Target, a YlbF family regulator from Bacillota: MKLEGCLEQAVEALVGAIKGSDAYGKYLSALAAVKQQPELKQQIDRFRRENYIMQNTGDMAFERIEQFEREYSDFRENPLVSDFLAAELALCRTIQQINFNITEALDFE

Starting binder, a nanobody: EVQLVESGGGLVQPGGSLRLSCAASGFPFLTYAMSWVRQAPGKGLEWVATISPISGLTDYVDSVKGRFTISRDNAKKSLYLQMNSLRAEDTAVYYCARFDLLNFVIDYRGQGTLVTVSS

Predicted complex (target, then binder):
Amino acid sequence: MKLEGCLEQAVEALVGAIKGSDAYGKYLSALAAVKQQPELKQQIDRFRRENYIMQNTGDMAFERIEQFEREYSDFRENPLVSDFLAAELALCRTIQQINFNITEALDFE
Amino acid sequence: EVQLVESGGGLVQPGGSLRLSCAASGFPFLTYAMSWVRQAPGKGLEWVATISPISGLTDYVDSVKGRFTISRDNAKKSLYLQMNSLRAEDTAVYYCARFDLLNFVIDYRGQGTLVTVSS
Repeated sequence: MKLEGCLEQAVEALVGAIKGSDAYGKYLSALAAVKQQPELKQQIDRFRRENYIMQNTGDMAFERIEQFEREYSDFRENPLVSDFLAAELALCRTIQQINFNITEALDFE
Repeated sequence: EVQLVESGGGLVQPGGSLRLSCAASGFPFLTYAMSWVRQAPGKGLEWVATISPISGLTDYVDSVKGRFTISRDNAKKSLYLQMNSLRAEDTAVYYCARFDLLNFVIDYRGQGTLVTVSS
């Protein structure tokens, strides 16, 4: 079924509220900071891609896993990287809580 | 098969401490963000704490900041929640949850462990 116009308007209002939140503002500020160093943003994207590949390939080499953990730990010591990843985590948490609130209000159980 | 098994719940007096554990199996644990969520009697689910893939980055709901600490041991495939200075409002079933950052959703959770904070 097609989304009704009033539901579409409500979703737009919710997105507007999220964009006005403290979590989103911190995310944008952290993203802007890492983008000023394009090499740094590329490194963040590379670690995310490698993490995703490990989720889906089942590569079990012990030494590779240890090396990945060490590289991530060293990389995260950069305050711009840690600030960005922490802000992203907080924004994801905010979205997750919204999903919980919607489900509770609809009483699907 | 993905499995998450919580333990460590129980009855505790206000101001007390508990440590919850979660044993994970059936997936590459270190590559997932992990969360604790809770459900108080008669209430909806509340996200409590999240820890990044690998380790080191955490986020907490405001009501537990400074009292609760989330941690993980990737070698043991285990997730932990250290709960200090417990309050009656912390009474809930606590669930260990795997968080899918791509889709912003919990895709697996355990059966839960009950924490009761009461005099």

The site is largely helical. The binder's CDR1 loop meets target Asn51, Met54, Gln55 and Ile65, while CDR2 spans target residues from Phe68 to Arg93. CDR3 lies against target Cys92, Ile95, Gln96 and Asn99, and the framework helps cover target Phe100.

All structures and binding changes here come from computation, not laboratory measurement. Numbering is sequential along each chain, not an antibody scheme, and residues belong to the binder unless marked as the target's. Each trial modifies the incumbent, the best design so far.

## Trial 1

Can Thr31→Asp + Leu57→Phe be regarded as beneficial for engaging the target?

Result: No, the pair is predicted to be highly detrimental. In the incumbent, Thr31 sits against target Asn51, Met54 and Gln55, and Leu57 against target Arg76, Ser82 and Leu85. The variant cannot be placed reliably, perhaps because of the added charge or bulk.

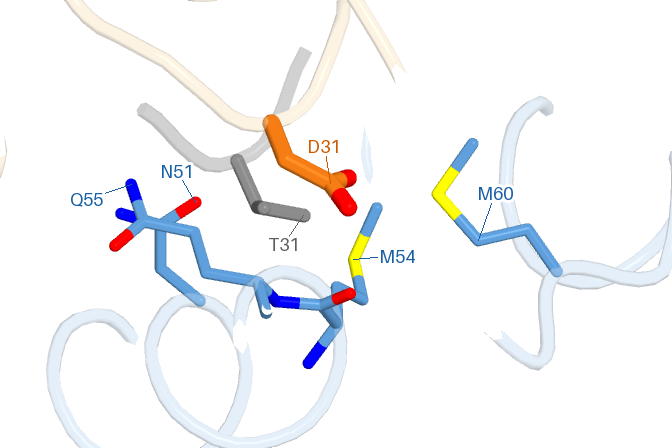
Thr31→Asp, with the old side chain gray, the new one orange, and target Asn51, Met54, Gln55 and Met60 blue. These views use one predicted model apiece and draw its polar contacts as dashes; the discussion ignores those that don't recur across predictions.

## Trial 2

Tighter or looser binding after Pro53→Met + Ile106→Tyr?

Result: Much looser, as modelled. Pro53 in CDR2 only grazes the target, while Ile106 in CDR3 rests on target Gln96 and Phe100. No dependable complex emerges. Losing proline's rigidity or accommodating a large ring could each be responsible.

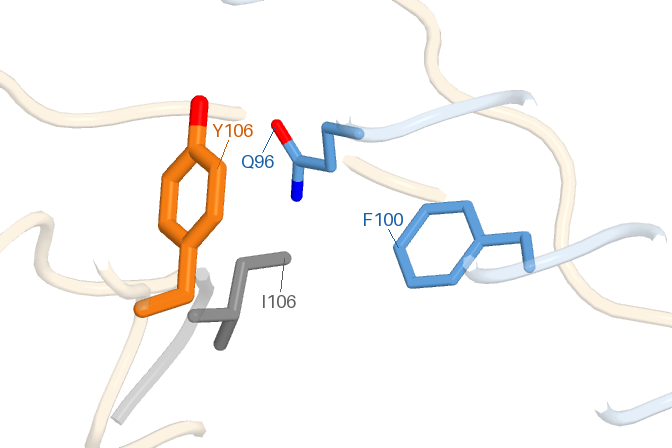
Ile106→Tyr, overlaid on the incumbent's pose beside target Gln96 and Phe100.

## Trial 3

True or false: with Thr31→Gly + Phe99→Gly, the binder no longer binds as well as the incumbent.

Result: True, predicted binding is far weaker. Glycine removes the side chains that meet target Met54 (Thr31) and target Cys92 and Gln96 (Phe99). It may also loosen both loops, though the new arrangement is uncertain.

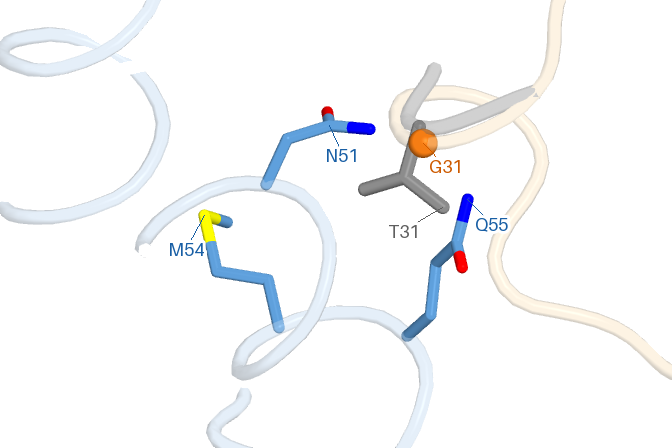
Thr31→Gly, overlaid on the incumbent's pose beside target Asn51, Met54 and Gln55.

## Trial 4

Were the binder to carry Leu57→Tyr + Ile106→Asn, how would it fare?

Result: Far worse than the incumbent, by prediction. Leu57 leans on target Leu85 and Ile106 on target Phe100. More polar replacements may suit these greasy partners poorly, but there is no trustworthy pose to check.

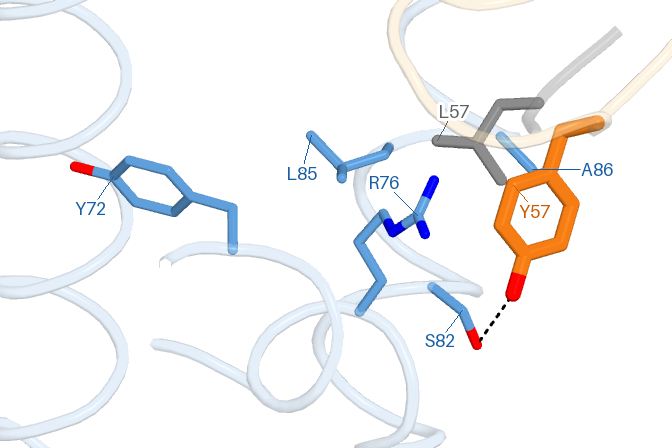
Leu57→Tyr among target Tyr72, Arg76, Ser82, Leu85 and Ala86.

## Trial 5

How does binding shift, if at all, with Leu30→Phe + Thr31→Gly?

Result: Computed binding shifts sharply downward. Leu30 fits against target Ile65 and Glu69, and Thr31's backbone hydrogen-bonds to target Asn51 and Gln55. A larger ring beside a flexible glycine might unsettle CDR1; the variant's contacts remain unresolved.

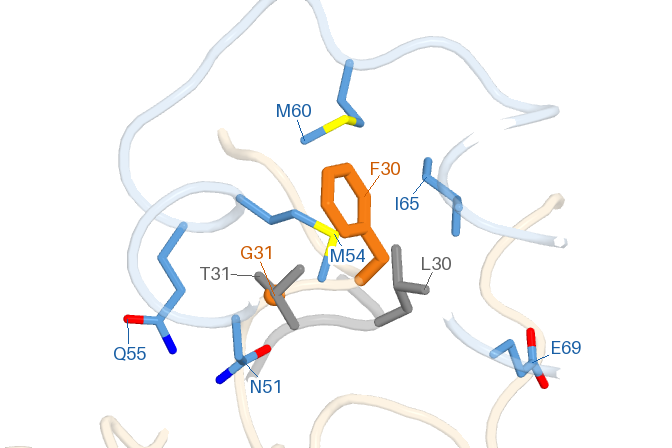
Leu30→Phe + Thr31→Gly near target Asn51, Met54, Gln55, Ile65 and Glu69.

## Trial 6

Is Pro28→Gln + Ser55→Thr beneficial for engaging the target?

Result: Yes, it is predicted to help, and the variant becomes the incumbent. Gln28 gives up proline's contact with target Gln55 and only brushes target Met54 and Ile65. In CDR2, Thr55 makes a backbone hydrogen bond to target Arg76, which serine scarcely reached. Ile54 gains target Phe47, although Ile54 and Asn74 lose target Glu69. CDR2 may sit better, but neither change is tested alone.

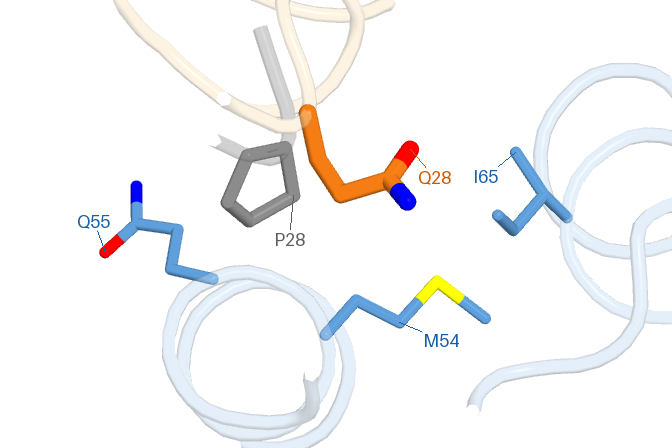
Pro28→Gln near target Met54, Gln55 and Ile65.

## Trial 7

Tighter or looser after Gln28→Thr + Phe99→Asp?

Result: Tighter, as modelled, so both changes carry forward. Thr28 remains peripheral. Asp99 replaces aromatic packing with a hydrogen bond to target Gln96, whose amide is a plausible partner for a short carboxylate. Elsewhere, CDR2 gains contacts with target Phe47, Arg76 and Leu89, while the framework loses some with target Gln97 and Phe100. The credit belongs to the pair.

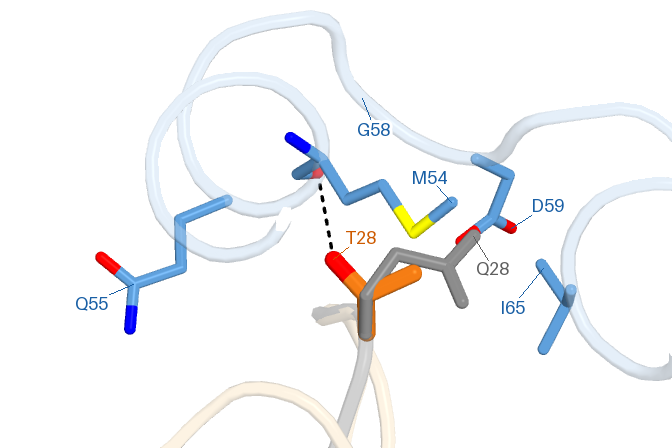
Gln28→Thr near target Met54, Gln55, Gly58 and Ile65.

## Trial 8

True or false: Ile54→Phe + Asp99→Gly weakens binding relative to the incumbent.

Result: True, and the predicted loss is large. Ile54 nestles among target Phe47, Phe68 and Tyr72, where another ring may not fit. Glycine cannot supply Asp99's side-chain bond to target Gln96. The variant has no reliable placement.

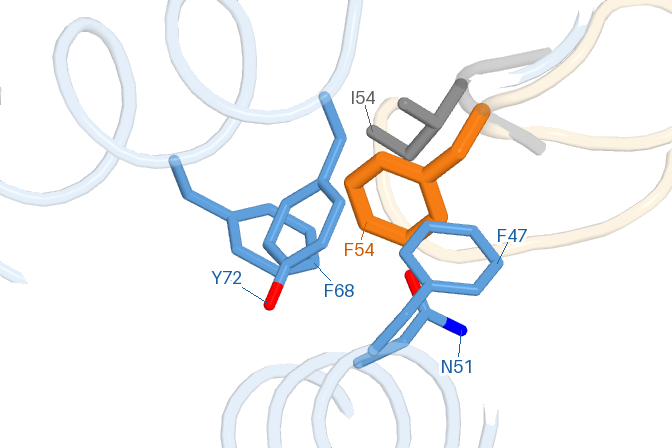
Ile54→Phe, overlaid on the incumbent's pose among target Phe47, Asn51, Phe68 and Tyr72.

## Trial 9

How would a binder carrying Leu57→Tyr + Asp99→Tyr fare?

Result: It is expected to fare far worse. Tyr57 keeps contact with target Leu85, and the tyrosines hydrogen-bond to the backbones of target Arg76 and Cys92, respectively. However, Asp99's bond to target Gln96 disappears, Leu101 leaves target Leu89, and Phe104 loses target Gln96 and Asn99. The extra bulk may displace CDR3, outweighing the new bonds.

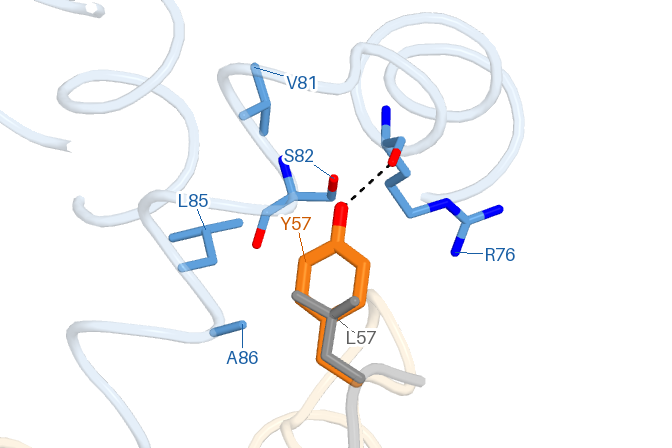
Leu57→Tyr beside target Arg76, Val81, Ser82, Leu85 and Ala86.

## Trial 10

Which way, if any, does binding shift with Asp99→Leu + Val105→Pro?

Result: Steeply downward in the prediction. Asp99's side chain and Val105's backbone both hydrogen-bond to target Gln96. Leucine has no polar tip, and proline lacks a backbone NH and constrains the loop. Both bonds may be lost, though no convincing complex is available.

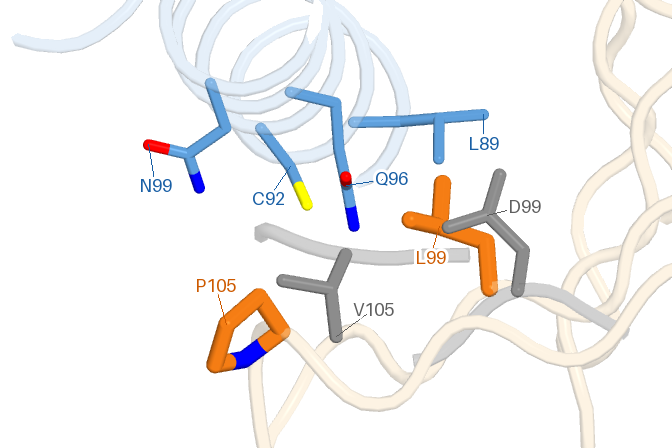
Asp99→Leu + Val105→Pro near target Leu89, Cys92, Gln96 and Asn99.

## Trial 11

Can Ile54→Leu + Leu57→Asp be considered beneficial?

Result: No, the computed effect is strongly detrimental. Leucine alters the branching that fits Ile54 against the target's aromatic cluster, and aspartate puts charge where Leu57 meets target Leu85. Nearby target Arg76 apparently offers no rescue, but the variant's position is unclear.

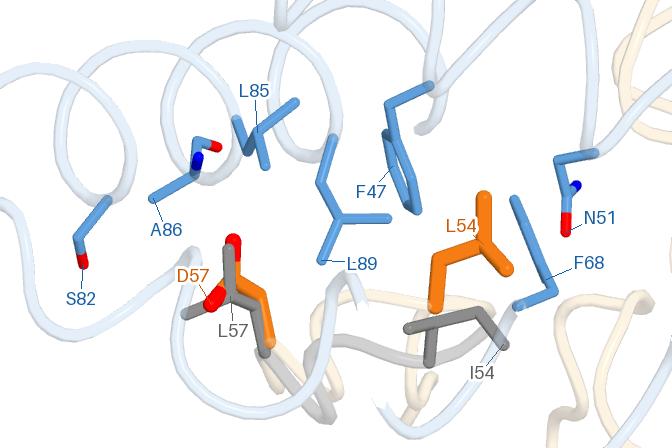
Ile54→Leu + Leu57→Asp, overlaid on the incumbent's pose near target Phe47, Phe68, Leu85 and Leu89.

## Trial 12

Tighter or looser binding with Thr31→Phe + Leu57→Ser?

Result: Much looser, by prediction. Phe31 keeps threonine's backbone bonds and adds packing with target Gln55, Met60 and Phe68. Ser57, however, only skims the surface where leucine met target Arg76 and Leu85, and Thr55 and Gly56 lose their bonds to target Arg76. The CDR2 losses may outweigh the extra CDR1 contact.

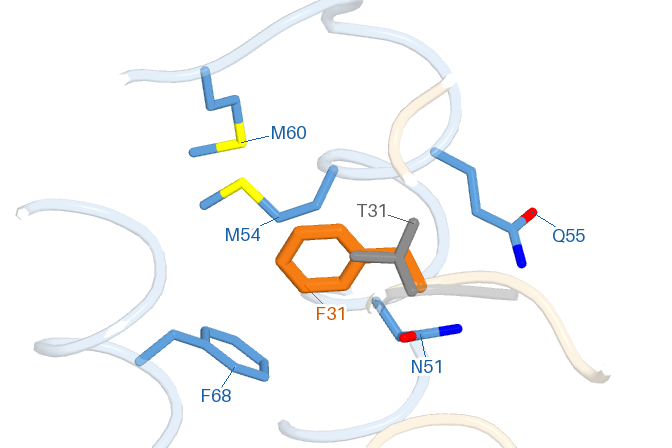
Thr31→Phe among target Asn51, Met54, Gln55, Met60 and Phe68.

## Trial 13

True or false: with Ile54→Leu + Thr58→His, the binder falls short of the incumbent.

Result: True, by a wide predicted margin. Leu54 retains target Phe68 but loses target Phe47 and Tyr72, and the bonds from Thr55 and Gly56 to target Arg76 disappear. His58, like threonine, hardly reaches target Leu89. This suggests that shape matters at binder position 54, without isolating it.

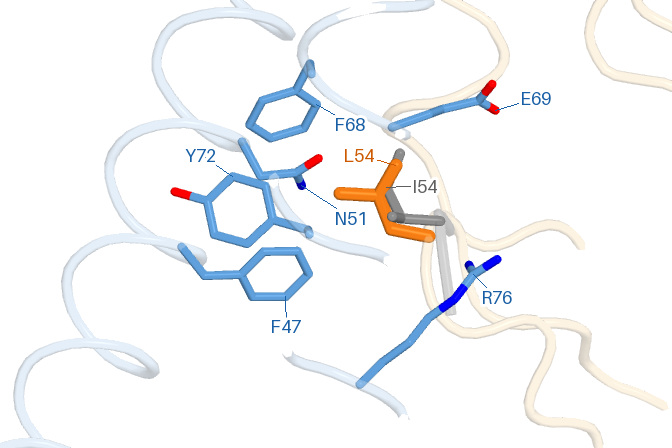
Ile54→Leu among target Phe47, Phe68, Tyr72 and Arg76.

## Trial 14

Were the binder to carry Thr55→Ser + Leu102→Met, how would it compare?

Result: It is predicted to fare better, and becomes the incumbent. Ser55 keeps the backbone bond to target Arg76, although Gly56 loses its own and CDR2 releases target Phe47. In CDR3, Leu102 only grazed target Tyr52, whereas Met102 lies against target Glu88. Methionine's flexible reach may help, but the two changes cannot be separated.

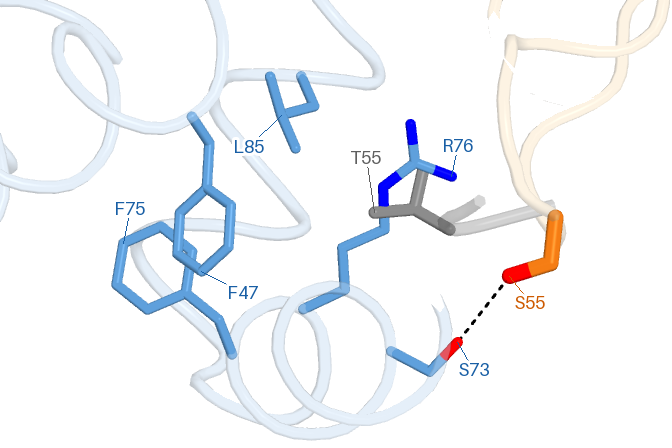
Thr55→Ser near target Phe47, Ser73, Phe75, Arg76 and Leu85.

## Trial 15

How does binding shift, if at all, with Leu30→Gln + Asp59→Asn?

Result: Modelled binding drops heavily, with no dependable pose. Glutamine brings polarity to Leu30's spot against target Ile65. Asp59 rests on target Leu89 and forms a salt bridge with target Arg93 in some other variants, so removing its charge might also matter.

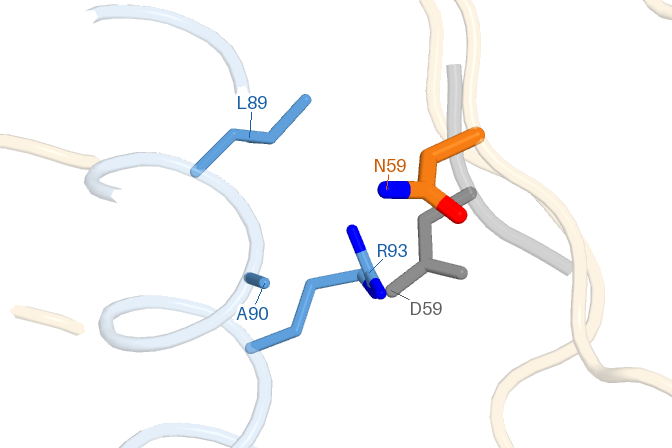
Asp59→Asn beside target Leu89, Ala90 and Arg93.

## Trial 16

Can Tyr32→Asp + Ser55→Val be regarded as beneficial?

Result: No, it is predicted to be detrimental. Val55 preserves the backbone bond and adds packing against target Arg76 and Leu85, but Asp32 loses most of tyrosine's contact with target Gln55. Thr28's bond to the backbone of target Met54 and Met102's contact with target Glu88 also vanish, plausibly outweighing the gains.

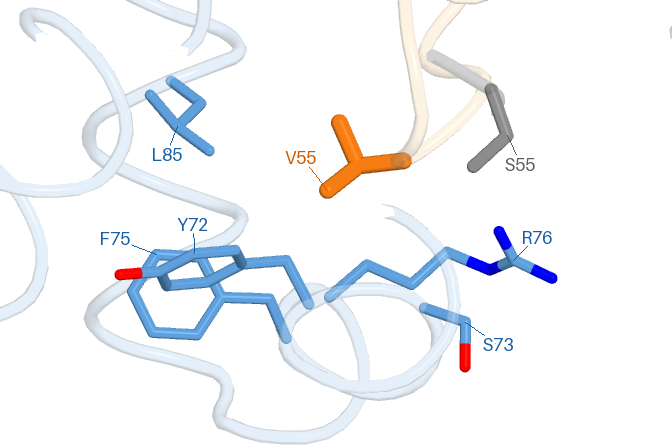
Ser55→Val near target Tyr72, Ser73, Phe75, Arg76 and Leu85.

## Trial 17

Tighter or looser after Asp99→Glu + Leu101→Ala?

Result: Far looser, as computed. Alanine is probably too small to replace Leu101 across target Leu89, Cys92 and Arg93, and glutamate may overshoot Asp99's bond to target Gln96. The resulting geometry is too uncertain to tell.

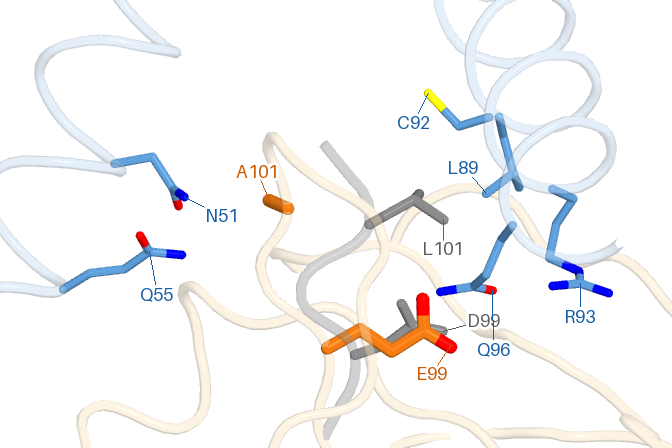
Asp99→Glu + Leu101→Ala, overlaid on the incumbent's pose near target Leu89, Cys92, Arg93 and Gln96.

## The resulting design

The best design overall comes from trial 14 and is predicted to bind far better than the start. It carries Pro28→Thr + Phe99→Asp + Leu102→Met, with position 55 back at serine.

Its sequence: EVQLVESGGGLVQPGGSLRLSCAASGFTFLTYAMSWVRQAPGKGLEWVATISPISGLTDYVDSVKGRFTISRDNAKKSLYLQMNSLRAEDTAVYYCARDDLMNFVIDYRGQGTLVTVSS

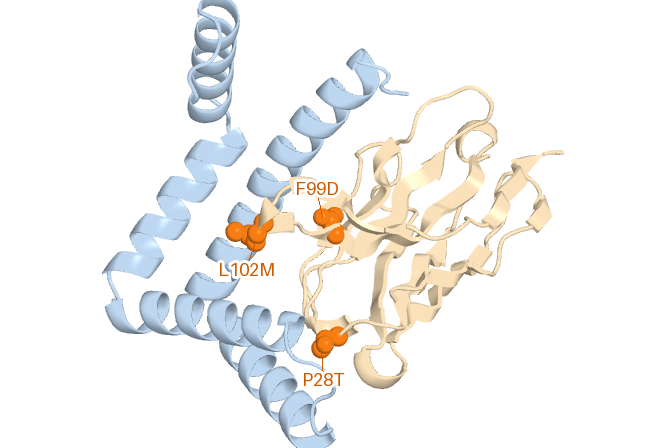
The whole complex, with the target pale blue, the binder pale orange and side chains differing from the start as orange spheres.

Because the changes come in pairs, preferences at individual positions are inferences. In CDR1, the predictions favor a small polar Thr28 bonding to the backbone of target Met54, a hydrophobic Leu30 against target Ile65, and a compact Thr31 and aromatic Tyr32 around target Gln55.

In CDR2, they favor beta-branched Ile54 against target Phe68 and Tyr72, aliphatic Leu57 on target Leu85, and Asp59 beside target Leu89. Ser52 and the backbones of Pro53 and Ser55 supply hydrogen bonds to target Arg76.

In CDR3, they favor a short polar Asp99 facing target Gln96, with hydrophobic Leu101, Met102 and Phe104 covering the target helix from Glu88 to Asn99. Framework Leu45 and Trp47 add support at target Phe100 and Arg93.

The predictions argue against glycine at binder positions 31 and 99, aromatic bulk at 54 and 57, and small or polar replacements for the contacting leucines. Above all, they disfavor extra local contact bought by loosening the hold on target Arg76 or the helix bearing target Gln96.